Side-chain swaps in a minibinder against the ribosomal silencing factor RsfS

The starting design is a 67-residue minibinder that lays two helices against RsfS from Cyanophyceae, covering part of the target's sheet and the neighbouring loops and helical turns. All structures and binding effects described here are computational predictions, and none has been measured.

Target sequence: MILNPNSPTPLQPPPTQPTAQPSSRELALTIAHTADDRKGGNILVLQVGDISYLTDFFIVVTGFSKTQVRAIAQAIVAATTEQFNRPPLRTEGMEDSSWVLLDYGDAIVHVLLPREREFYNLEAFWGHAEIIDFQAET

Starting binder sequence: SVEEANENFVEHVEKKLEKIRELLEIIKTGSGEEALEAAERIQEKLRFIETLTEIHIAQLKEELEKQ

The predicted pose of the binder on its target:
């Protein structure tokens, strides 16, 4: 029987009870604060769960160069991984860095150049979404 | 305008579709590991397209209300 070397081998005990996962709001606020610490511009946090099939929060950040867009996106990933053990489920656009999407499931982050943001009227989302004042919440 | 919003949407989606076509060739010709990686890259691009489409619909509704 070949299974015995693989079967009841004791594994490391599970880690101590993990810290409770952040609420989607806590995740969105951490993302926004991280982008702000990295000097992202025009940061918006939109609560969209009542109007979007895709997610509960949109976070939109302007980076003023491709280098800054990538740096902001990387800082967000590091912060959510370090603080919550929540890397994004999917990432798109990092190679070109003109428009990066980070998909957390319950939050979607857009980090984009001013020229990309100029073409999108994100006020259409604002008109139907609650805007979270992330700087008033600690 | 509606026309401007549509042109921008099409440009971004077409860029992603072009990359997806390239990735489909990798799936057809690559190793199992290469095909898995390519499929994951396609999934990322499809998520971008899906998200952009929702934004575009909202943008179109706003533009049409201005008329």
């Amino acid at each position: 029987m070949i299974l015995n070397p693989n079967s009841p081998t004791p594994l490391q005990p599970p880690p101590t009870q993990p810290t409770a996962q952040p609420s989607s709001r806590e995740l969105a606020l951490t993302i926004a604060h991280t982008a702000d610490d990295r000097k992202g511009g025009n940061i918006l946090v939109l609560q969209v769960g009542d109007i979007s099939y895709l997610t509960d929060f949109f976070i939109v950040v302007t980076g003023f160069s491709k280098t800054q867009v990538r740096a902001i996106a990387q800082a967000i990933v590091a912060a959510t991984t370090e603080q919550f053990n929540r890397p994004p489920l999917r990432t798109e656009g990092m190679e070109d860095s003109s428009w990066v999407l980070l998909d957390y499931g319950d939050a979607i982050v857009h980090v984009l150049l001013p020229r990309e943001r100029e073409f999108y009227n994100l006020e259409a989302f604002w008109g139907h979404a609650e805007i979270i004042d992330f700087q008033a919440e600690t | 305008s509606v026309e401007e919003a549509n042109e921008n949407f099409v440009e971004h989606v077409e860029k992603k579709l072009e990359k997806i076509r390239e990735l489909l060739e990798i799936i057809k010709t690559g190793s199992g590991e290469e095909a898995l990686e390519a499929a994951e890259r396609i999934q990322e691009k499809l998520r971008f397209i899906e998200t952009l489409t929702e934004i575009h619909i909202a943008q179109l509704k706003e533009e049409l209300e201005k008329q």

The binder's second helix makes most of the contacts. Its Q43, E44, K45 and R47 face a charged patch formed by the target's R90, E92 and D103. Further along, F48, T51, L52 and I55 meet a largely nonpolar surface that includes the target's F58, W99, L101 and Y120, while E50 and E54 lie against the target loop from S52 to L54. The first helix adds contacts through N8, H12 and K16. Each candidate carries one swap and is compared with the template, meaning the best design so far.

The first candidate is E44M, and the predicted outcome is a large loss of affinity. The binder's E44 rests against the target's R90 and T91, close to the like charge of E92. Methionine removes that apparent repulsion, yet the complex can no longer be modelled with confidence. The glutamate may matter as a partner for the positive R90, although there is no reliable structure in which to check this.

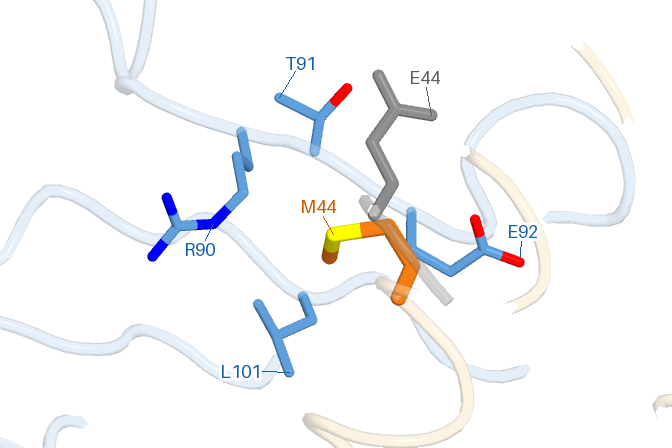
The E44M swap beside the target's R90, T91 and E92, with the old side chain in gray, the new one in orange and target residues in blue. Dashes in these pictures mark polar contacts in a single prediction; some don't hold up in repeat predictions, and the text doesn't count them.

Predicted affinity for the I55V variant goes down. Isoleucine at this second-helix position touches the target's F58, Y120 and F125. Valine, one carbon smaller, keeps F125 and meets L122 but loses F58 and Y120. New contacts from the binder's H12 and Q59 do not compensate, which suggests that valine leaves this aromatic pocket underfilled.

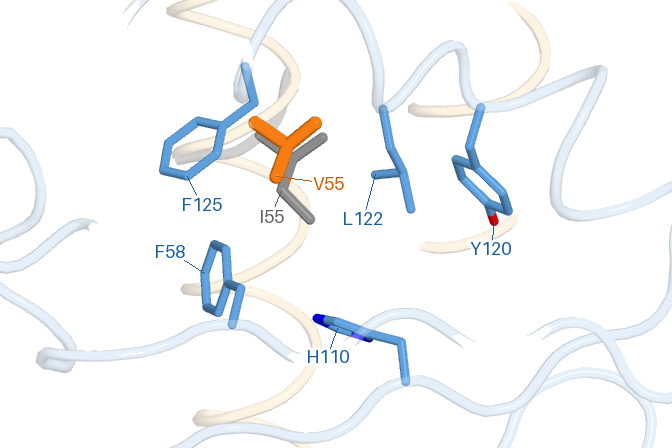
The I55V swap among the target's F58, Y120, L122 and F125.

In binding terms, the T51S variant is predicted to be improved. Threonine sits against the target's L54, F58 and L101, whereas serine gives up these contacts and hydrogen bonds to the target's H110. The binder's I55 also reaches H110, and E4 and A5 settle against the target's F119. Both side chains carry a hydroxyl, so losing the methyl group probably lets that hydroxyl, and the binder around it, sit more favorably. This candidate becomes the template.

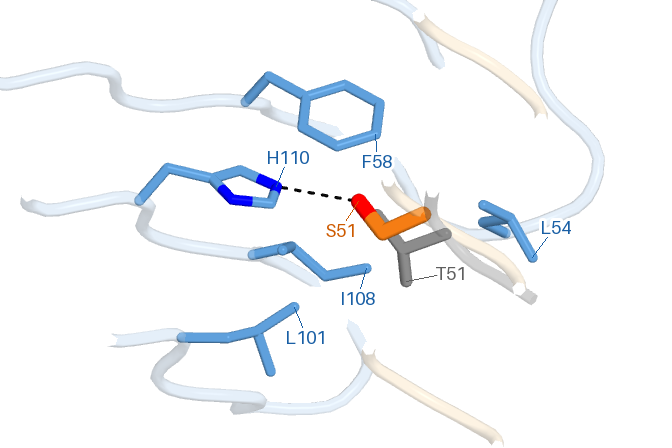
The T51S swap near the target's L54, F58, L101 and H110.

The binder bearing E4Q is predicted to perform about as well as the template. Glutamate and glutamine both lie against the target's F119 near the start of the first helix, and the binder's I55 trades H110 for F58. The charge at position 4 seems to matter little, and the template keeps E4.

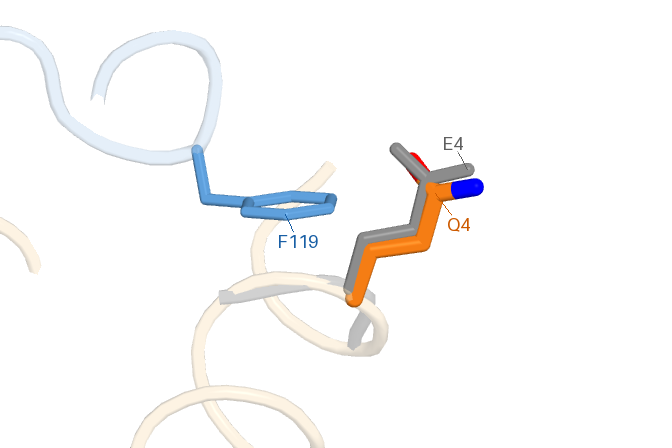
The E4Q swap next to the target's F119.

For Q59M, the prediction is a gain of affinity. The binder's glutamine contacts the target's Y120 and hydrogen bonds to the backbone of N121. Methionine forfeits that bond but lies against both Y120 and F125. The binder's I55 shifts from F125 to L122 and W126, and H12 adds packing against the target's E116. A flexible nonpolar chain plausibly suits these aromatic rings better than an amide does. M59 joins S51 in the template.

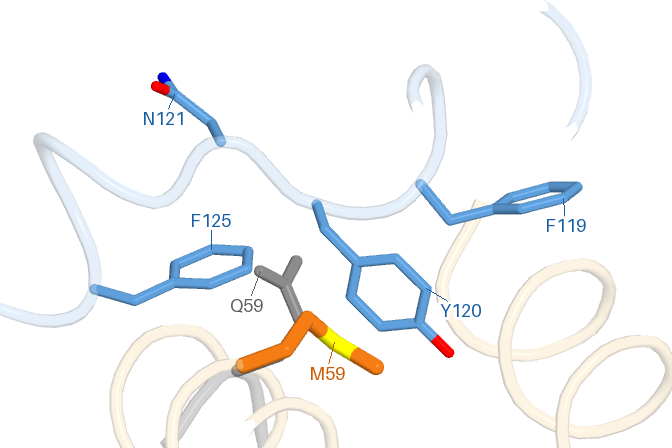
The Q59M swap with the target's Y120, N121 and F125.

Predicted affinity rises with I55F. In the current template, isoleucine touches the target's H110, Y120, L122 and W126. Phenylalanine retains all of these and extends to F58 and W99. The ring appears to fill space that the smaller side chain leaves empty, in keeping with the result for valine. The template now carries S51, F55 and M59.

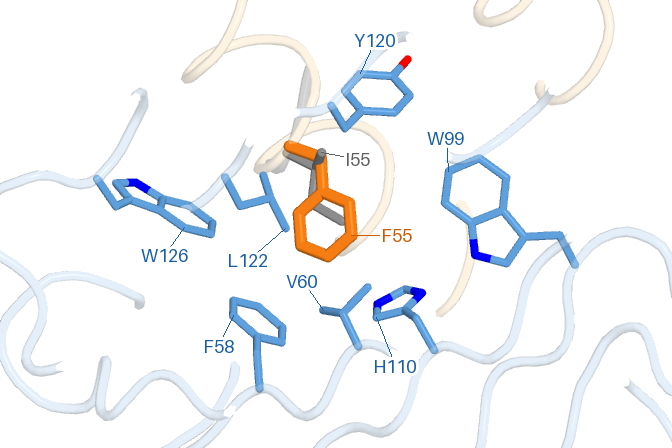
The I55F swap surrounded by the target's F58, W99, H110, Y120, L122 and W126.

Modelled binding of the E44L variant is severely impaired. Leucine replaces the glutamate lying against the target's R90 and T91, and as with methionine, no dependable bound arrangement emerges. Two differently shaped nonpolar side chains now give the same result on different templates. This suggests that the site calls for a polar or acidic residue, despite the nearby E92 of the target.

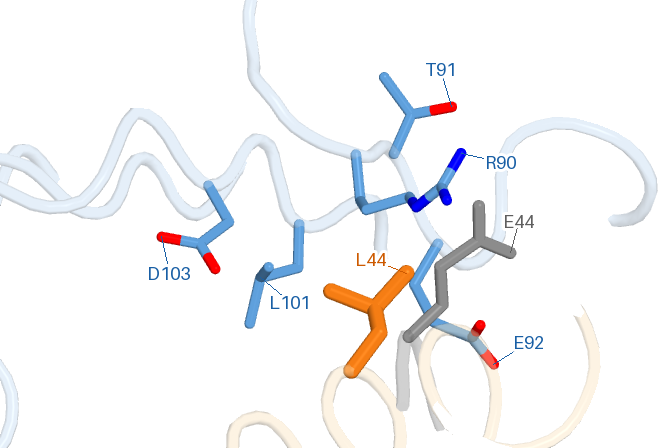
The E44L swap near the target's R90, T91 and E92.

The binder bearing A5V is expected to underperform the template. Valine touches the target's F119 just as alanine does, but the rest of the first helix loses ground. E4 leaves F119, N8 loses its hydrogen bond to the target's E116, and H12 stops packing against that residue. The branched side chain probably holds the helix slightly away from the surface, so A5 stays.

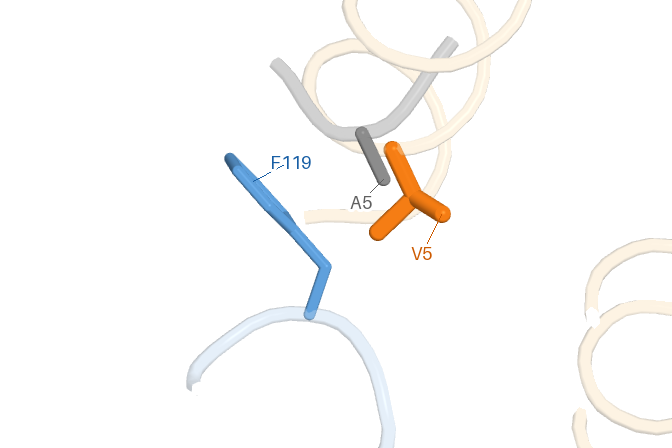
The A5V swap against the target's F119.

With E54K, the predicted outcome is a steep fall in affinity. The binder's E54 hydrogen bonds to the target's S52 and packs against both S52 and L54. Lysine keeps only the L54 contact, and it cannot accept a hydrogen bond as a carboxylate can. Along the same helix, E44, L52 and A58 lose the target's T91, Y120 and W126, respectively. The bond to the loop may therefore help to position the whole helix.

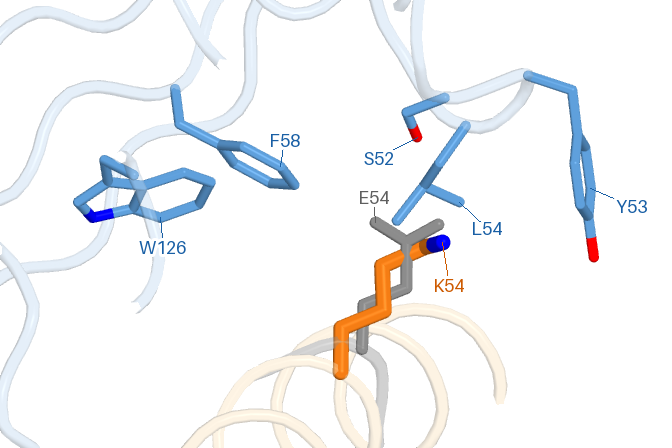
The E54K swap beside the target's S52, Y53 and L54.

Predicted affinity for the F55L variant decreases. Leucine preserves the binder's contacts with the target's W99, H110, Y120, L122 and W126, but falls short of F58. It offers suitable nonpolar chemistry with less reach and no flat ring, which probably explains why phenylalanine remains preferred.

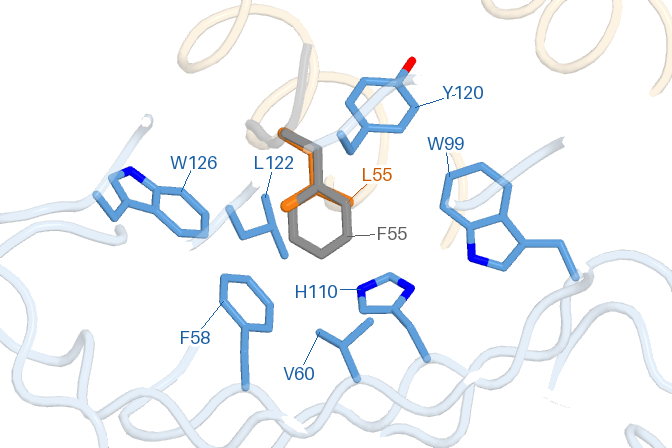
The F55L swap among the target's F58, W99, H110, Y120, L122 and W126.

As for binding, the K16L variant is predicted to be much weaker. The lysine on the binder's first helix lies against the target's E92 and forms a salt bridge with it. Leucine still touches E92 but leaves its charge without this partner. The binder's N8, Q43 and E44 also lose contacts with the target's E116, R90 and T91. Nonpolar contact seems a poor substitute for the ion pair.

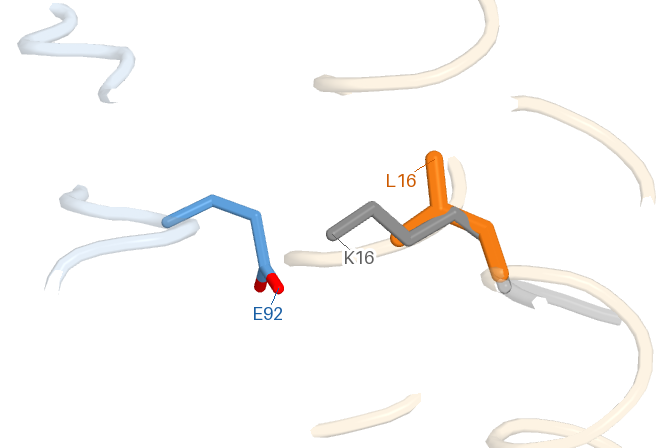
The K16L swap next to the target's E92.

The binder bearing F55R falls far behind the template in the predictions. Phenylalanine is enclosed by the target's F58, W99, Y120 and their neighbours, whereas arginine yields no trustworthy model of the complex. The likely cause is the cost of burying a charge in a mostly nonpolar pocket.

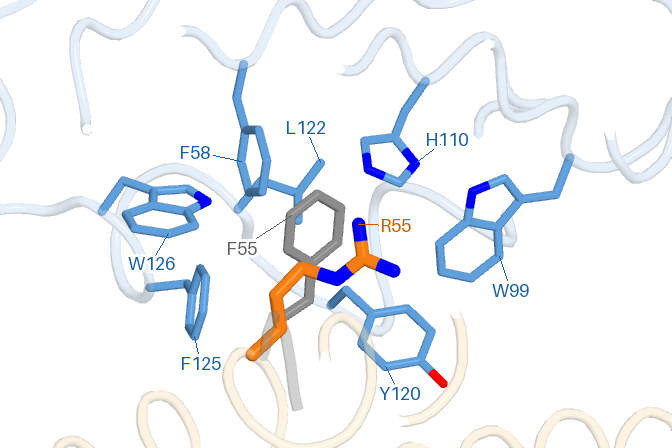
The F55R swap with the target's F58, W99, H110, Y120, L122 and W126.

For F48N, the computed result is a large loss of affinity. The binder's F48 covers E92, W99 and L101 on the target's sheet. Asparagine stays in touch with E92 and L101 and adds a hydrogen bond to E92, but it no longer reaches W99. Although the binder's F55 picks up the target's V60, its N8, K16 and E44 all lose contacts. A small amide apparently cannot replace the broad nonpolar face of the ring.

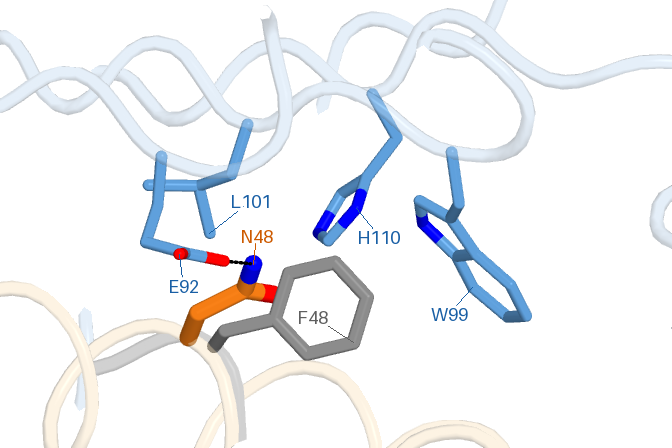
The F48N swap over the target's E92, W99 and L101.

Predicted affinity drops sharply for the E50V variant. The binder's glutamate touches the target's L54, and valine touches Y53 as well. Meanwhile, the binder's E54 stops packing against the target's S52, and A58 loses W126. The local contacts do not explain so large a penalty. Valine's branching, which is unfavorable in a helix, may disturb how this stretch sits.

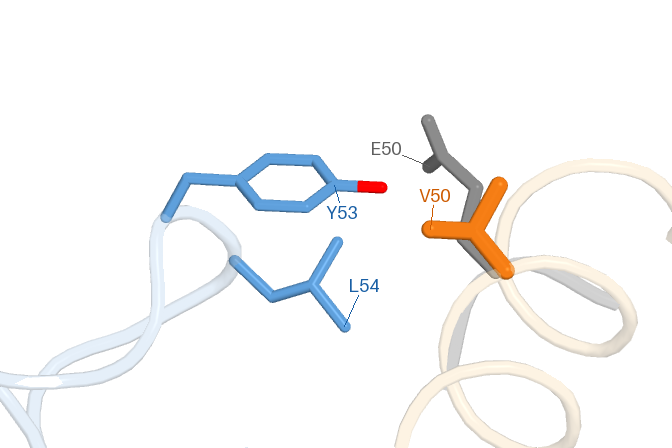
The E50V swap beside the target's Y53 and L54.

Computed binding of the F55Y variant is strongly impaired. Tyrosine adds only a hydroxyl, yet of the target residues around phenylalanine it keeps just H110 and otherwise touches F125. The binder's H56 loses its hydrogen bond to the target's Y120, while H12 and A58 lose packing against E116 and W126. The pocket seems to have no place for a polar tip, which fits the result for arginine.

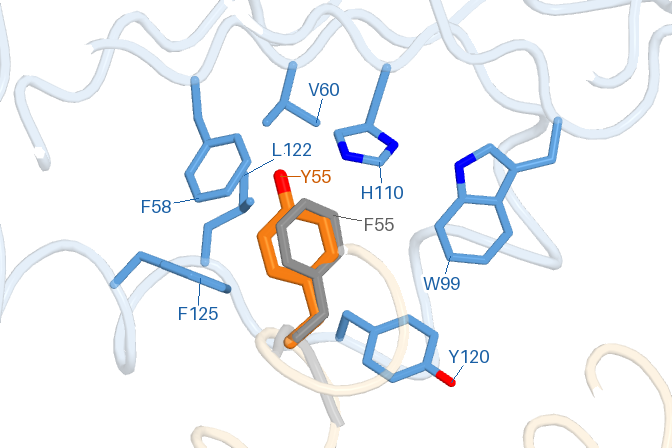
The F55Y swap near the target's F58, W99, H110, Y120 and F125.

The binder bearing F48Y is predicted to perform far below the template. Tyrosine keeps phenylalanine's contacts with the target's E92, W99 and L101 and adds a hydrogen bond to the W99 backbone. The binder's E50 also gains a hydrogen bond and packing with the target's Y53. However, its E44, L52 and E54 lose packing against T91, Y120 and S52, respectively. Accommodating the hydroxyl may displace the helix. Both here and with asparagine, a new hydrogen bond at position 48 accompanies a poorer prediction.

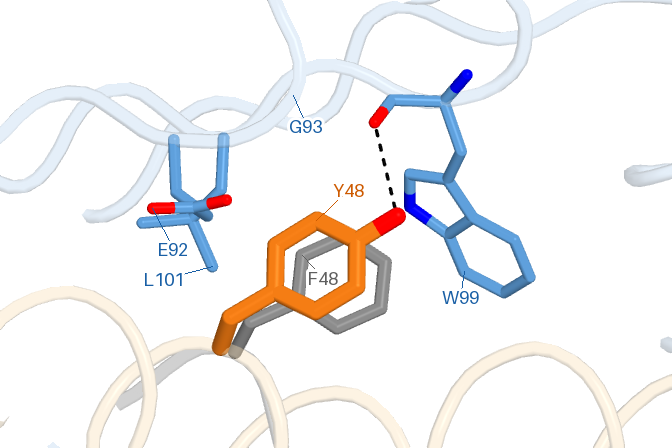
The F48Y swap with the target's E92, G93, W99 and L101.

For K16Q, the predicted outcome is a major loss of affinity. Glutamine replaces the lysine's salt bridge and packing against the target's E92 with a neutral hydrogen bond, and no other contacts change. Together with the leucine variant, this points to the positive charge as the important feature, perhaps because E92 also lies near the binder's acidic E44.

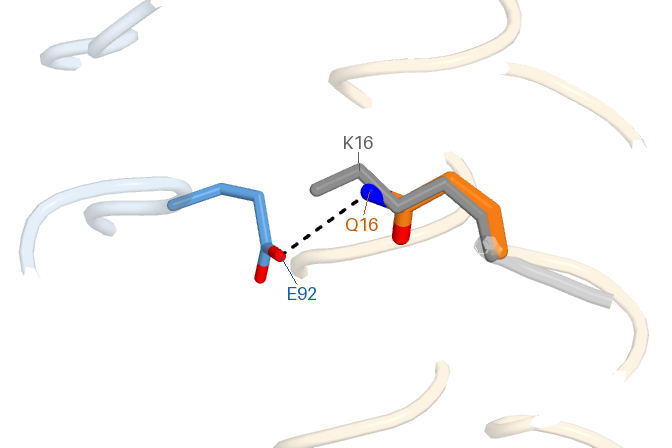
The K16Q swap beside the target's E92.

The best design overall combines T51S, Q59M and I55F. Its interface is modelled with confidence, and it is predicted to bind far better than the starting design.

Final binder sequence: SVEEANENFVEHVEKKLEKIRELLEIIKTGSGEEALEAAERIQEKLRFIESLTEFHIAMLKEELEKQ

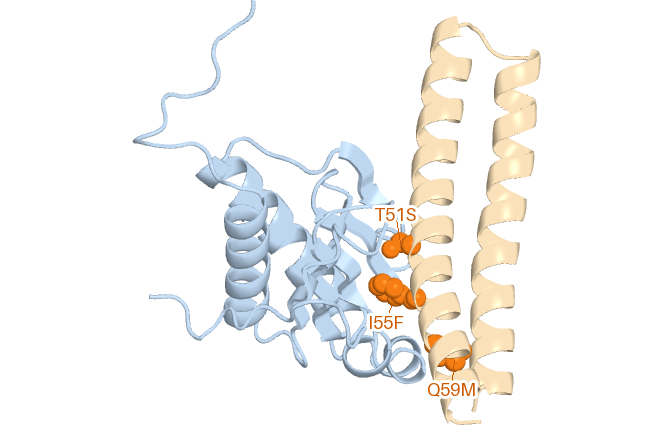
The final complex, with the target in pale blue, the binder in pale orange and the side chains that differ from the start as orange spheres.

Against this target, the predictions favor a binder with a well-fitted nonpolar centre. Phenylalanine at position 55 fills the pocket lined by the target's F58, W99, H110, Y120, L122 and W126, and phenylalanine at 48 covers W99 and L101. Methionine at 59 extends this surface over Y120 and F125. Small residues are preferred where the fit appears close, with serine at 51 bonding to the target's H110 and alanine at 5 facing F119.

Around that centre, the predictions favor lysine at 16 to pair with the target's E92, and glutamate at 44, 50 and 54 to face R90 and the S52 to L54 loop. Position 4 accepts either glutamate or glutamine. The changes to avoid are smaller side chains or polar groups at 48 and 55, branched bulk at 5, nonpolar replacements at 44 and 50, charge reversal at 54, and loss of the positive charge at 16.